# Fitting an antibody to a charged helix on an archaeal Nmd3 domain

An acidic helix poses an awkward chemical problem. Its carboxylates and amides are comfortable in water, and a binder that covers them must replace the hydrogen bonds it takes away while also accommodating the nonpolar groups in between. Here the helix belongs to an Nmd3 N-terminal domain-containing protein from a Candidatus Woesearchaeota archaeon, and the binder is an antibody Fv.

The target: MTLYANDQYFEAKLQLRPNNKEVLDFVYAQIENRNDCLIAKEEKLKTGIDLYLTSQKFTQILGRRLKKKFGGIMILSRSLYGVNRMTSKKVYRVTVLFRLEKKDI

The starting antibody: VH: EVQLVESGGGLVQPGGSLRLSCAASGFTLSKYFMTWVRQAPGKGLEWVSVIYLLDTTFYADSVKGRFTISRHNSKNTLFLQMNSLRAEDTAVYYCARRVNNGGKQVWGQGTTVTVSS VL: DIQMTQSPSSLSASVGDRVTITCRASQSIDNLLNWYQQKPGKAPKLLIFAADNLATGAPSRFSGSGSGTDFTLTISSLQPEDFATYYCQQSTTSAPRTFGQGTKLEIK

Every complex here is a computer model, and every binding outcome is a prediction rather than a measurement. Numbering runs sequentially along each chain. Antibody residues are marked heavy or light, and all others belong to the target.

At the start, heavy Arg98 and light Arg97 form salt bridges with Glu32. Heavy Phe33 and Tyr52 lie against Tyr28, while light CDR3 hydrogen-bonds to Asp25 and Asn33. Each variant is built on the running best and compared with it.

## 1. Heavy N101G

Is heavy N101G enhancing, neutral or detrimental for predicted affinity? Enhancing, so it joins the running best.

Heavy Asn101, in CDR3, makes a backbone-to-backbone hydrogen bond with Glu32. Glycine keeps it and adds another with Arg34, whose backbone also bonds to heavy Asn100. Removing the side chain probably lets the loop settle against the end of the target helix.

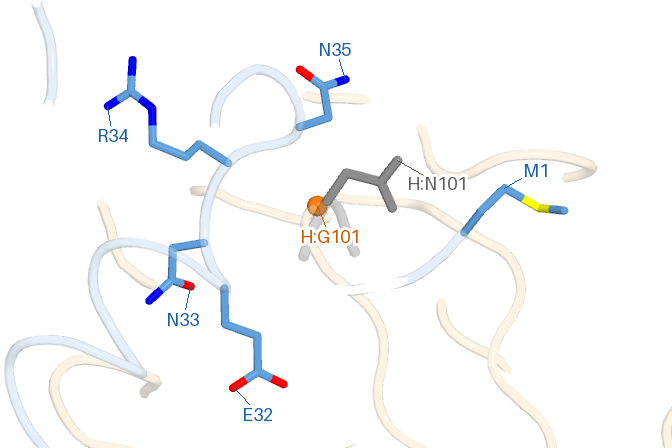
Heavy N101G near Glu32, Asn33 and Arg34, with the old side chain gray, the new one orange and target residues blue. In every panel, a dashed line is a polar contact in that particular model; the text follows the consensus of the predictions, so the two can differ.

## 2. Light A95S

How does light A95S alter the modelled interaction? It leaves it essentially unaltered, and the running best stays.

This CDR3 residue bonds to Asp25 through its backbone, which alanine and serine do equally. The added hydroxyl finds no partner on the target.

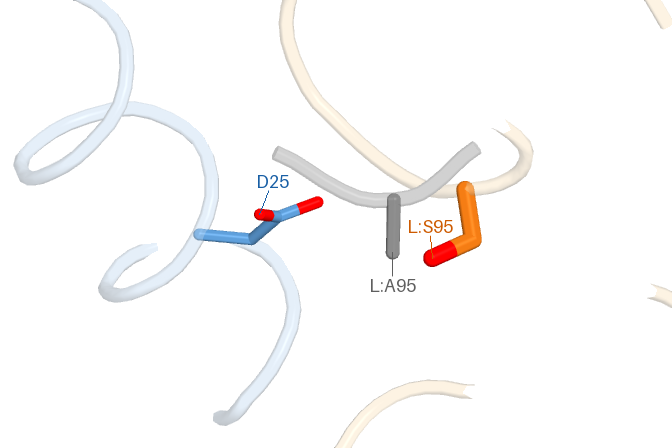
Light A95S beside Asp25.

## 3. Heavy L54F

Where does heavy L54F stand against the running best in predicted binding? Level with it, so leucine remains.

From CDR2, heavy Leu54 rests on Glu42 and Ile49 in the target's strands. Phenylalanine touches only Glu42, and its extra bulk brings no apparent benefit.

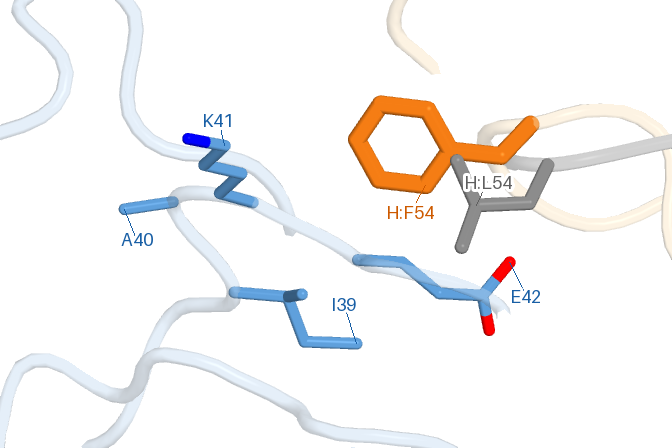
Heavy L54F near Ile39 and Glu42, with the old binder laid onto the new pose.

## 4. Light S94D

What kind of effect does light S94D have on computed affinity? A severely detrimental one, and it is dropped.

The backbone of light Ser94 bonds to Asp25. With aspartate, the model cannot place the antibody reliably, so there are no new contacts to interpret. A likely cause is repulsion from bringing another carboxylate close to Asp25 and Glu32.

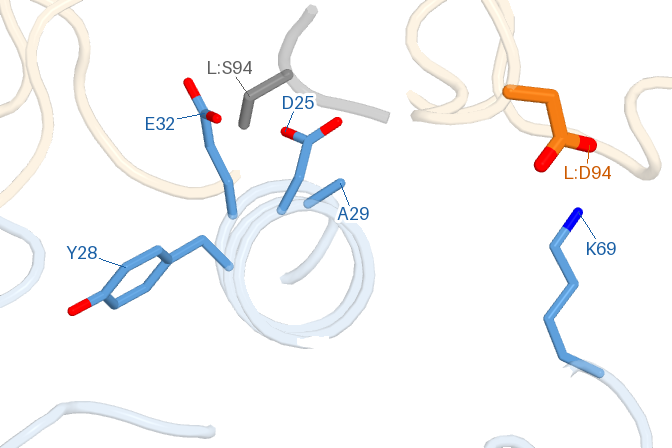
Light S94D near Asp25, Tyr28 and Glu32, with the variant laid onto the earlier design's pose.

## 5. Light T93I

What does light T93I do to the predicted interaction? It greatly diminishes it, so threonine stays.

Light Thr93 lies against Asp25, whereas isoleucine reaches Phe26 and Lys69. Touching an aromatic ring sounds attractive, but a larger, wholly nonpolar side chain may sit poorly among these charges. The contacts alone do not explain so large a loss.

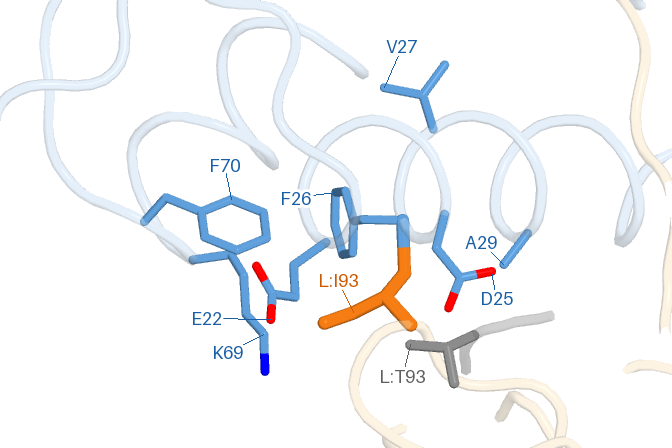
Light T93I among Asp25, Phe26 and Lys69.

## 6. Heavy R98H

How does heavy R98H compare with the running best in modelled binding? It falls behind and is set aside.

Histidine still touches Glu32, but an ordinary hydrogen bond replaces arginine's salt bridge. Shorter and mostly uncharged at neutral pH, it is probably a poorer partner for the carboxylate. Heavy CDR2 also loses packing against Lys21, Asp25 and Ile49.

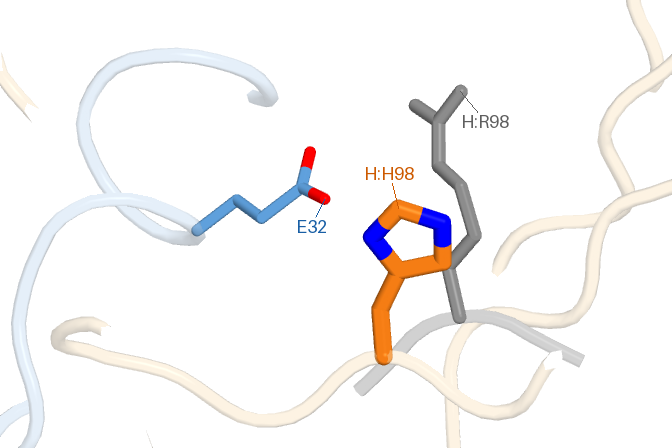
Heavy R98H beside Glu32.

## 7. Light L32Q

Does light L32Q enhance predicted affinity, reduce it or neither? Neither, and the running best is unchanged.

Light Leu32, in CDR1, leans on Asn33. Glutamine preserves that contact and adds a hydrogen bond, which may only repay the cost of taking two amides out of water.

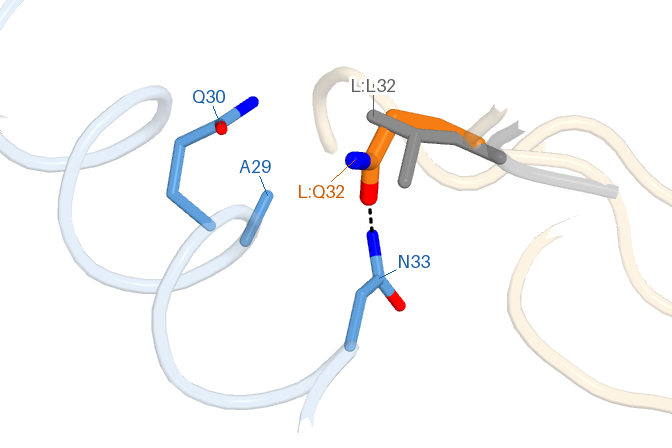
Light L32Q near Ala29, Gln30 and Asn33.

## 8. Heavy N100Y

How does heavy N100Y change the computed interaction? It weakens it, so asparagine is retained.

Heavy Asn100 nestles against Leu3 and Glu32 and bonds to the backbone of Arg34. Tyrosine trades all of this for Ile39, and the antibody shifts. The light chain gains contacts with Phe26, Asn33 and Arg34, while the heavy chain loses packing on Thr2, Leu3 and Tyr4. The ring seems too large for the original fit.

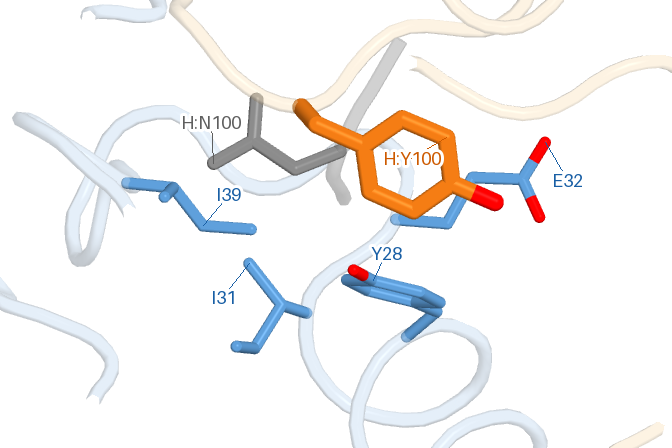
Heavy N100Y near Tyr28, Glu32 and Ile39, with the old binder laid onto the new pose.

## 9. Heavy F58Y with light L32F and A95S

Where do heavy F58Y, light L32F and light A95S together stand in predicted binding? Ahead of the running best, and all three are carried forward.

In CDR2, heavy Tyr58 keeps phenylalanine's packing on Lys21 and Asp25 and adds hydrogen bonds to their backbone. Light Phe32 covers Gln30 as well as Asn33, while light Ser95 now only grazes Asp25. Light Asn31 gains a bond to Asn33 as light Ser91 loses its backbone bond there.

Light A95S was neutral alone, which hints at the aromatic changes, but this variant cannot apportion the credit.

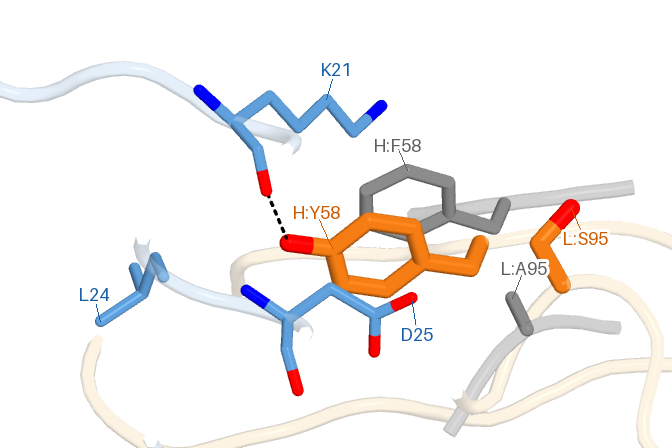
Heavy F58Y and light A95S near Lys21, Leu24 and Asp25.

## 10. Heavy K31S

How should heavy K31S be classed for modelled affinity? As neutral, and it is not kept.

Heavy Lys31, in CDR1, lies against Tyr4, which serine scarcely reaches. Heavy Tyr52 also loses its hydrogen bond to Asp25. Neither contact appears to contribute much.

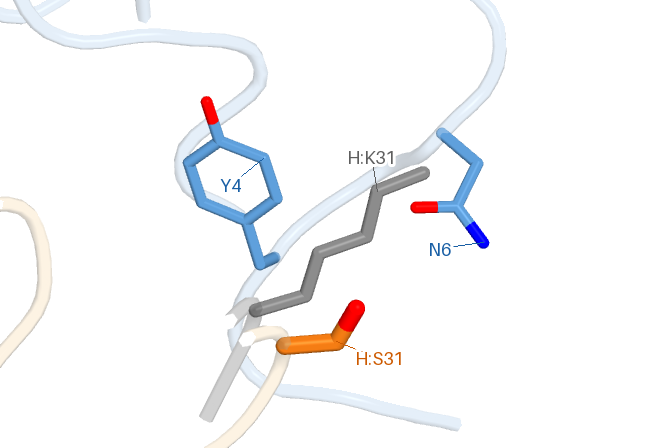
Heavy K31S near Tyr4 and Asn6.

## 11. Light T93S

How is the predicted interaction affected by light T93S? Hardly at all, so threonine stays.

Light Thr93 now only brushes Asp25, Phe26 and Ala29, and serine brushes Asp25 and Ala29. Set beside the isoleucine result, this suggests that a small polar residue suits the position, with threonine's methyl optional.

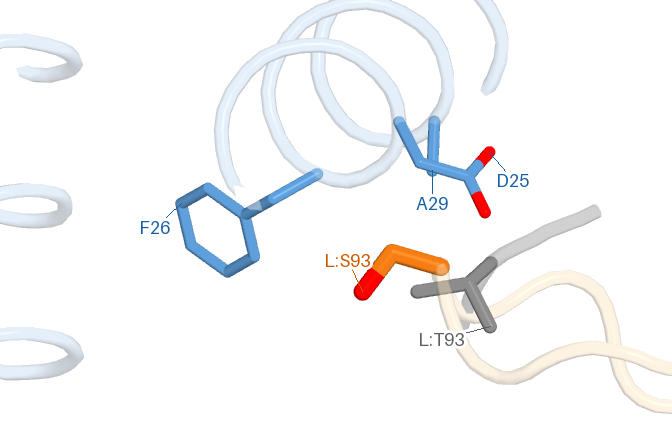
Light T93S near Asp25, Phe26 and Ala29.

## 12. Heavy Y58S

Where does heavy Y58S place in computed binding? Ahead of the running best, which it replaces.

Serine gives up tyrosine's packing and hydrogen bonds at Lys21 and Asp25 and makes no lasting target contact. Heavy Phe33, Tyr52 and Thr57 lose contacts too. At the helix's other end, however, heavy Asn100 bonds to the backbone of Cys37, the backbone of heavy Gly102 bonds to Asn35, and light framework residue Phe49 meets Asn35. Removing the ring may free the antibody to settle toward this loop.

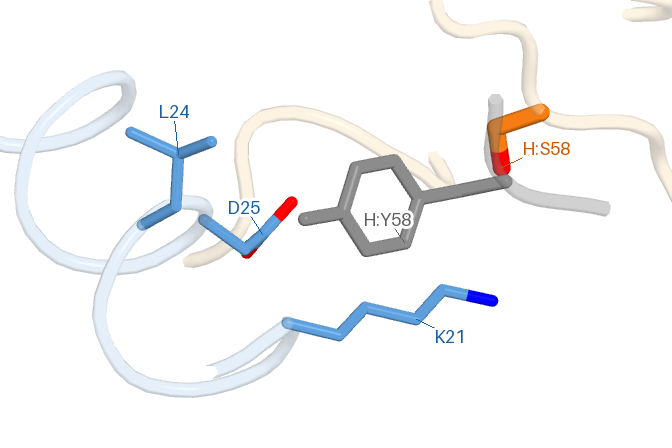
Heavy Y58S near Lys21, Leu24 and Asp25.

## 13. Light T92V

Is light T92V helpful, harmful or neutral for predicted affinity? Neutral, and it is not adopted.

Threonine and valine are similar in shape, and both make only glancing contact with Ala29. The hydroxyl at this CDR3 position seems dispensable.

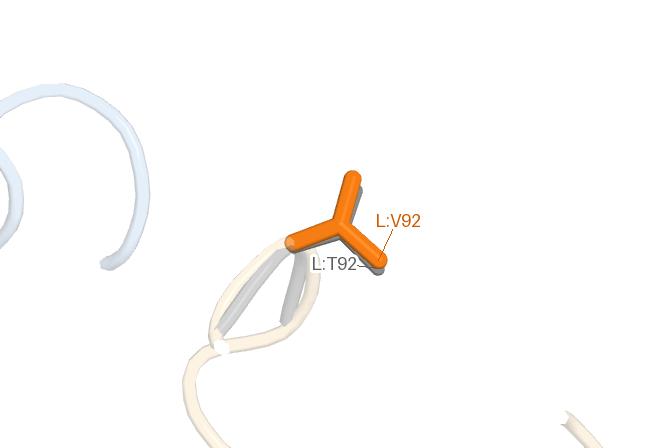
Light T92V, with no target residue close enough to be drawn.

## 14. Light S94V

What happens to the modelled interaction with light S94V? It is sharply diminished, and serine stays.

By now light Ser94 bonds to Asp25 through its backbone, rests on Tyr28 and bonds to Glu32 through its side chain. Valine keeps the first two contacts and adds Ala29, but cannot hydrogen-bond to Glu32. Regained heavy-chain bonds to Asp25 and Lys21 do not compensate. Together with the aspartate result, this points to a need for a small, uncharged hydrogen-bond donor.

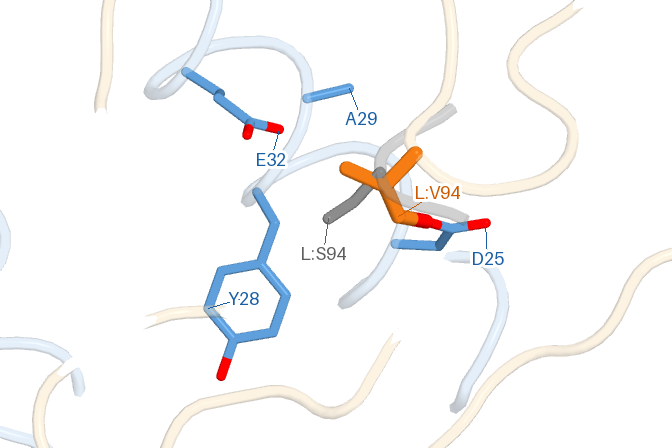
Light S94V among Asp25, Tyr28, Ala29 and Glu32.

## 15. Heavy L54V

How does heavy L54V rank beside the running best in predicted binding? About level, so leucine remains.

Leucine here touches Glu42 and Lys44, while valine touches Glu42 and Ile49. With phenylalanine also tolerated, this spot seems to accept nonpolar side chains of various sizes.

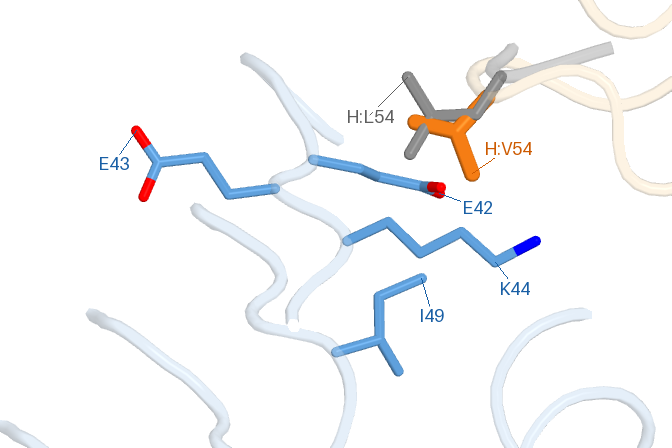
Heavy L54V near Glu42, Lys44 and Ile49.

## 16. Light F32V

Which way, if any, does light F32V move computed affinity? Steeply downward, so phenylalanine is retained.

The ring spans Gln30 and Asn33, whereas valine reaches only Asn33. Light Ser94 loses Tyr28 and Glu32, and heavy Gly102 loses Asn35, although the heavy chain regains contacts with Leu3 and Asp25. Leucine and glutamine performed alike earlier, so valine may simply be too short to support this arrangement.

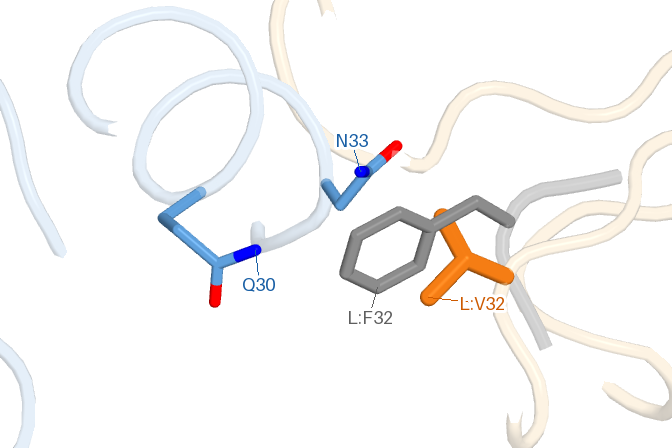
Light F32V beside Gln30 and Asn33.

## 17. Light S95G

How does light S95G alter the predicted interaction? It diminishes it, and the running best stands.

In the running best, the backbone of light Ser95 again bonds to Asp25. Glycine barely reaches that residue, and a restored bond from heavy Tyr52 to Asp25 does not make up for it. Since alanine and serine were interchangeable, glycine's flexibility probably loosens the loop.

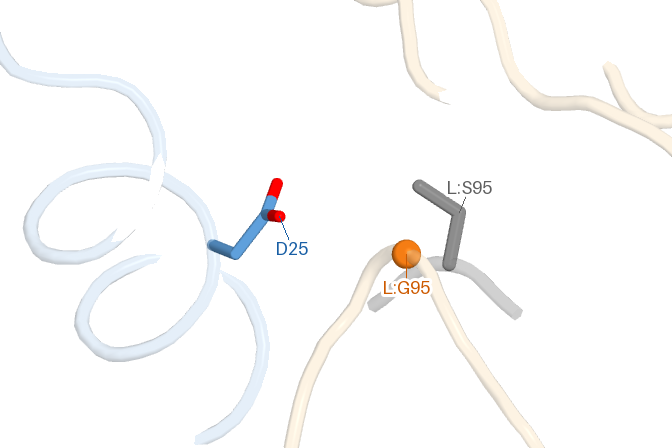
Light S95G beside Asp25.

## What this target wants

The best design overall is variant 12: VH: EVQLVESGGGLVQPGGSLRLSCAASGFTLSKYFMTWVRQAPGKGLEWVSVIYLLDTTSYADSVKGRFTISRHNSKNTLFLQMNSLRAEDTAVYYCARRVNGGGKQVWGQGTTVTVSS VL: DIQMTQSPSSLSASVGDRVTITCRASQSIDNFLNWYQQKPGKAPKLLIFAADNLATGAPSRFSGSGSGTDFTLTISSLQPEDFATYYCQQSTTSSPRTFGQGTKLEIK

It carries heavy N101G and F58S (by way of tyrosine), plus light L32F and A95S. Its predicted binding is far better than the starting antibody's, and its interface is modelled with confidence.

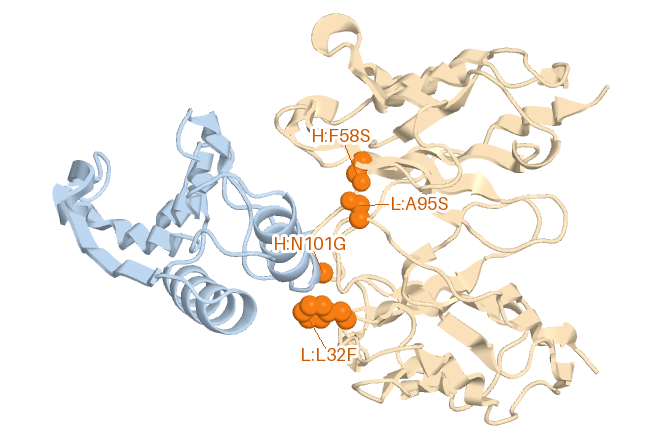
The final complex, with the target pale blue, the binder pale orange and side chains that differ from the start as orange spheres.

The predictions favor surrounding Glu32 with positive charge and hydrogen-bond donors: arginine at heavy 98, alongside light Arg97, and serine at light 94. Heavy Phe33 and Tyr52 cover Tyr28, and light Ser91 bonds to Asn33, though these three and light Arg97 were never varied. Light 32 needs enough reach, with phenylalanine covering both Gln30 and Asn33.

Backbone fit also appears central. The models prefer asparagine at heavy 100 and glycine at heavy 101 against the loop after the helix, serine or alanine at light 95 beside Asp25, and serine over tyrosine at heavy 58. Heavy 31, heavy 54 and light 92 tolerate the changes tried.

The predictions argue against acidic or nonpolar replacements at light 94, nonpolar bulk at light 93, valine at light 32, glycine at light 95, histidine at heavy 98 and a large ring at heavy 100.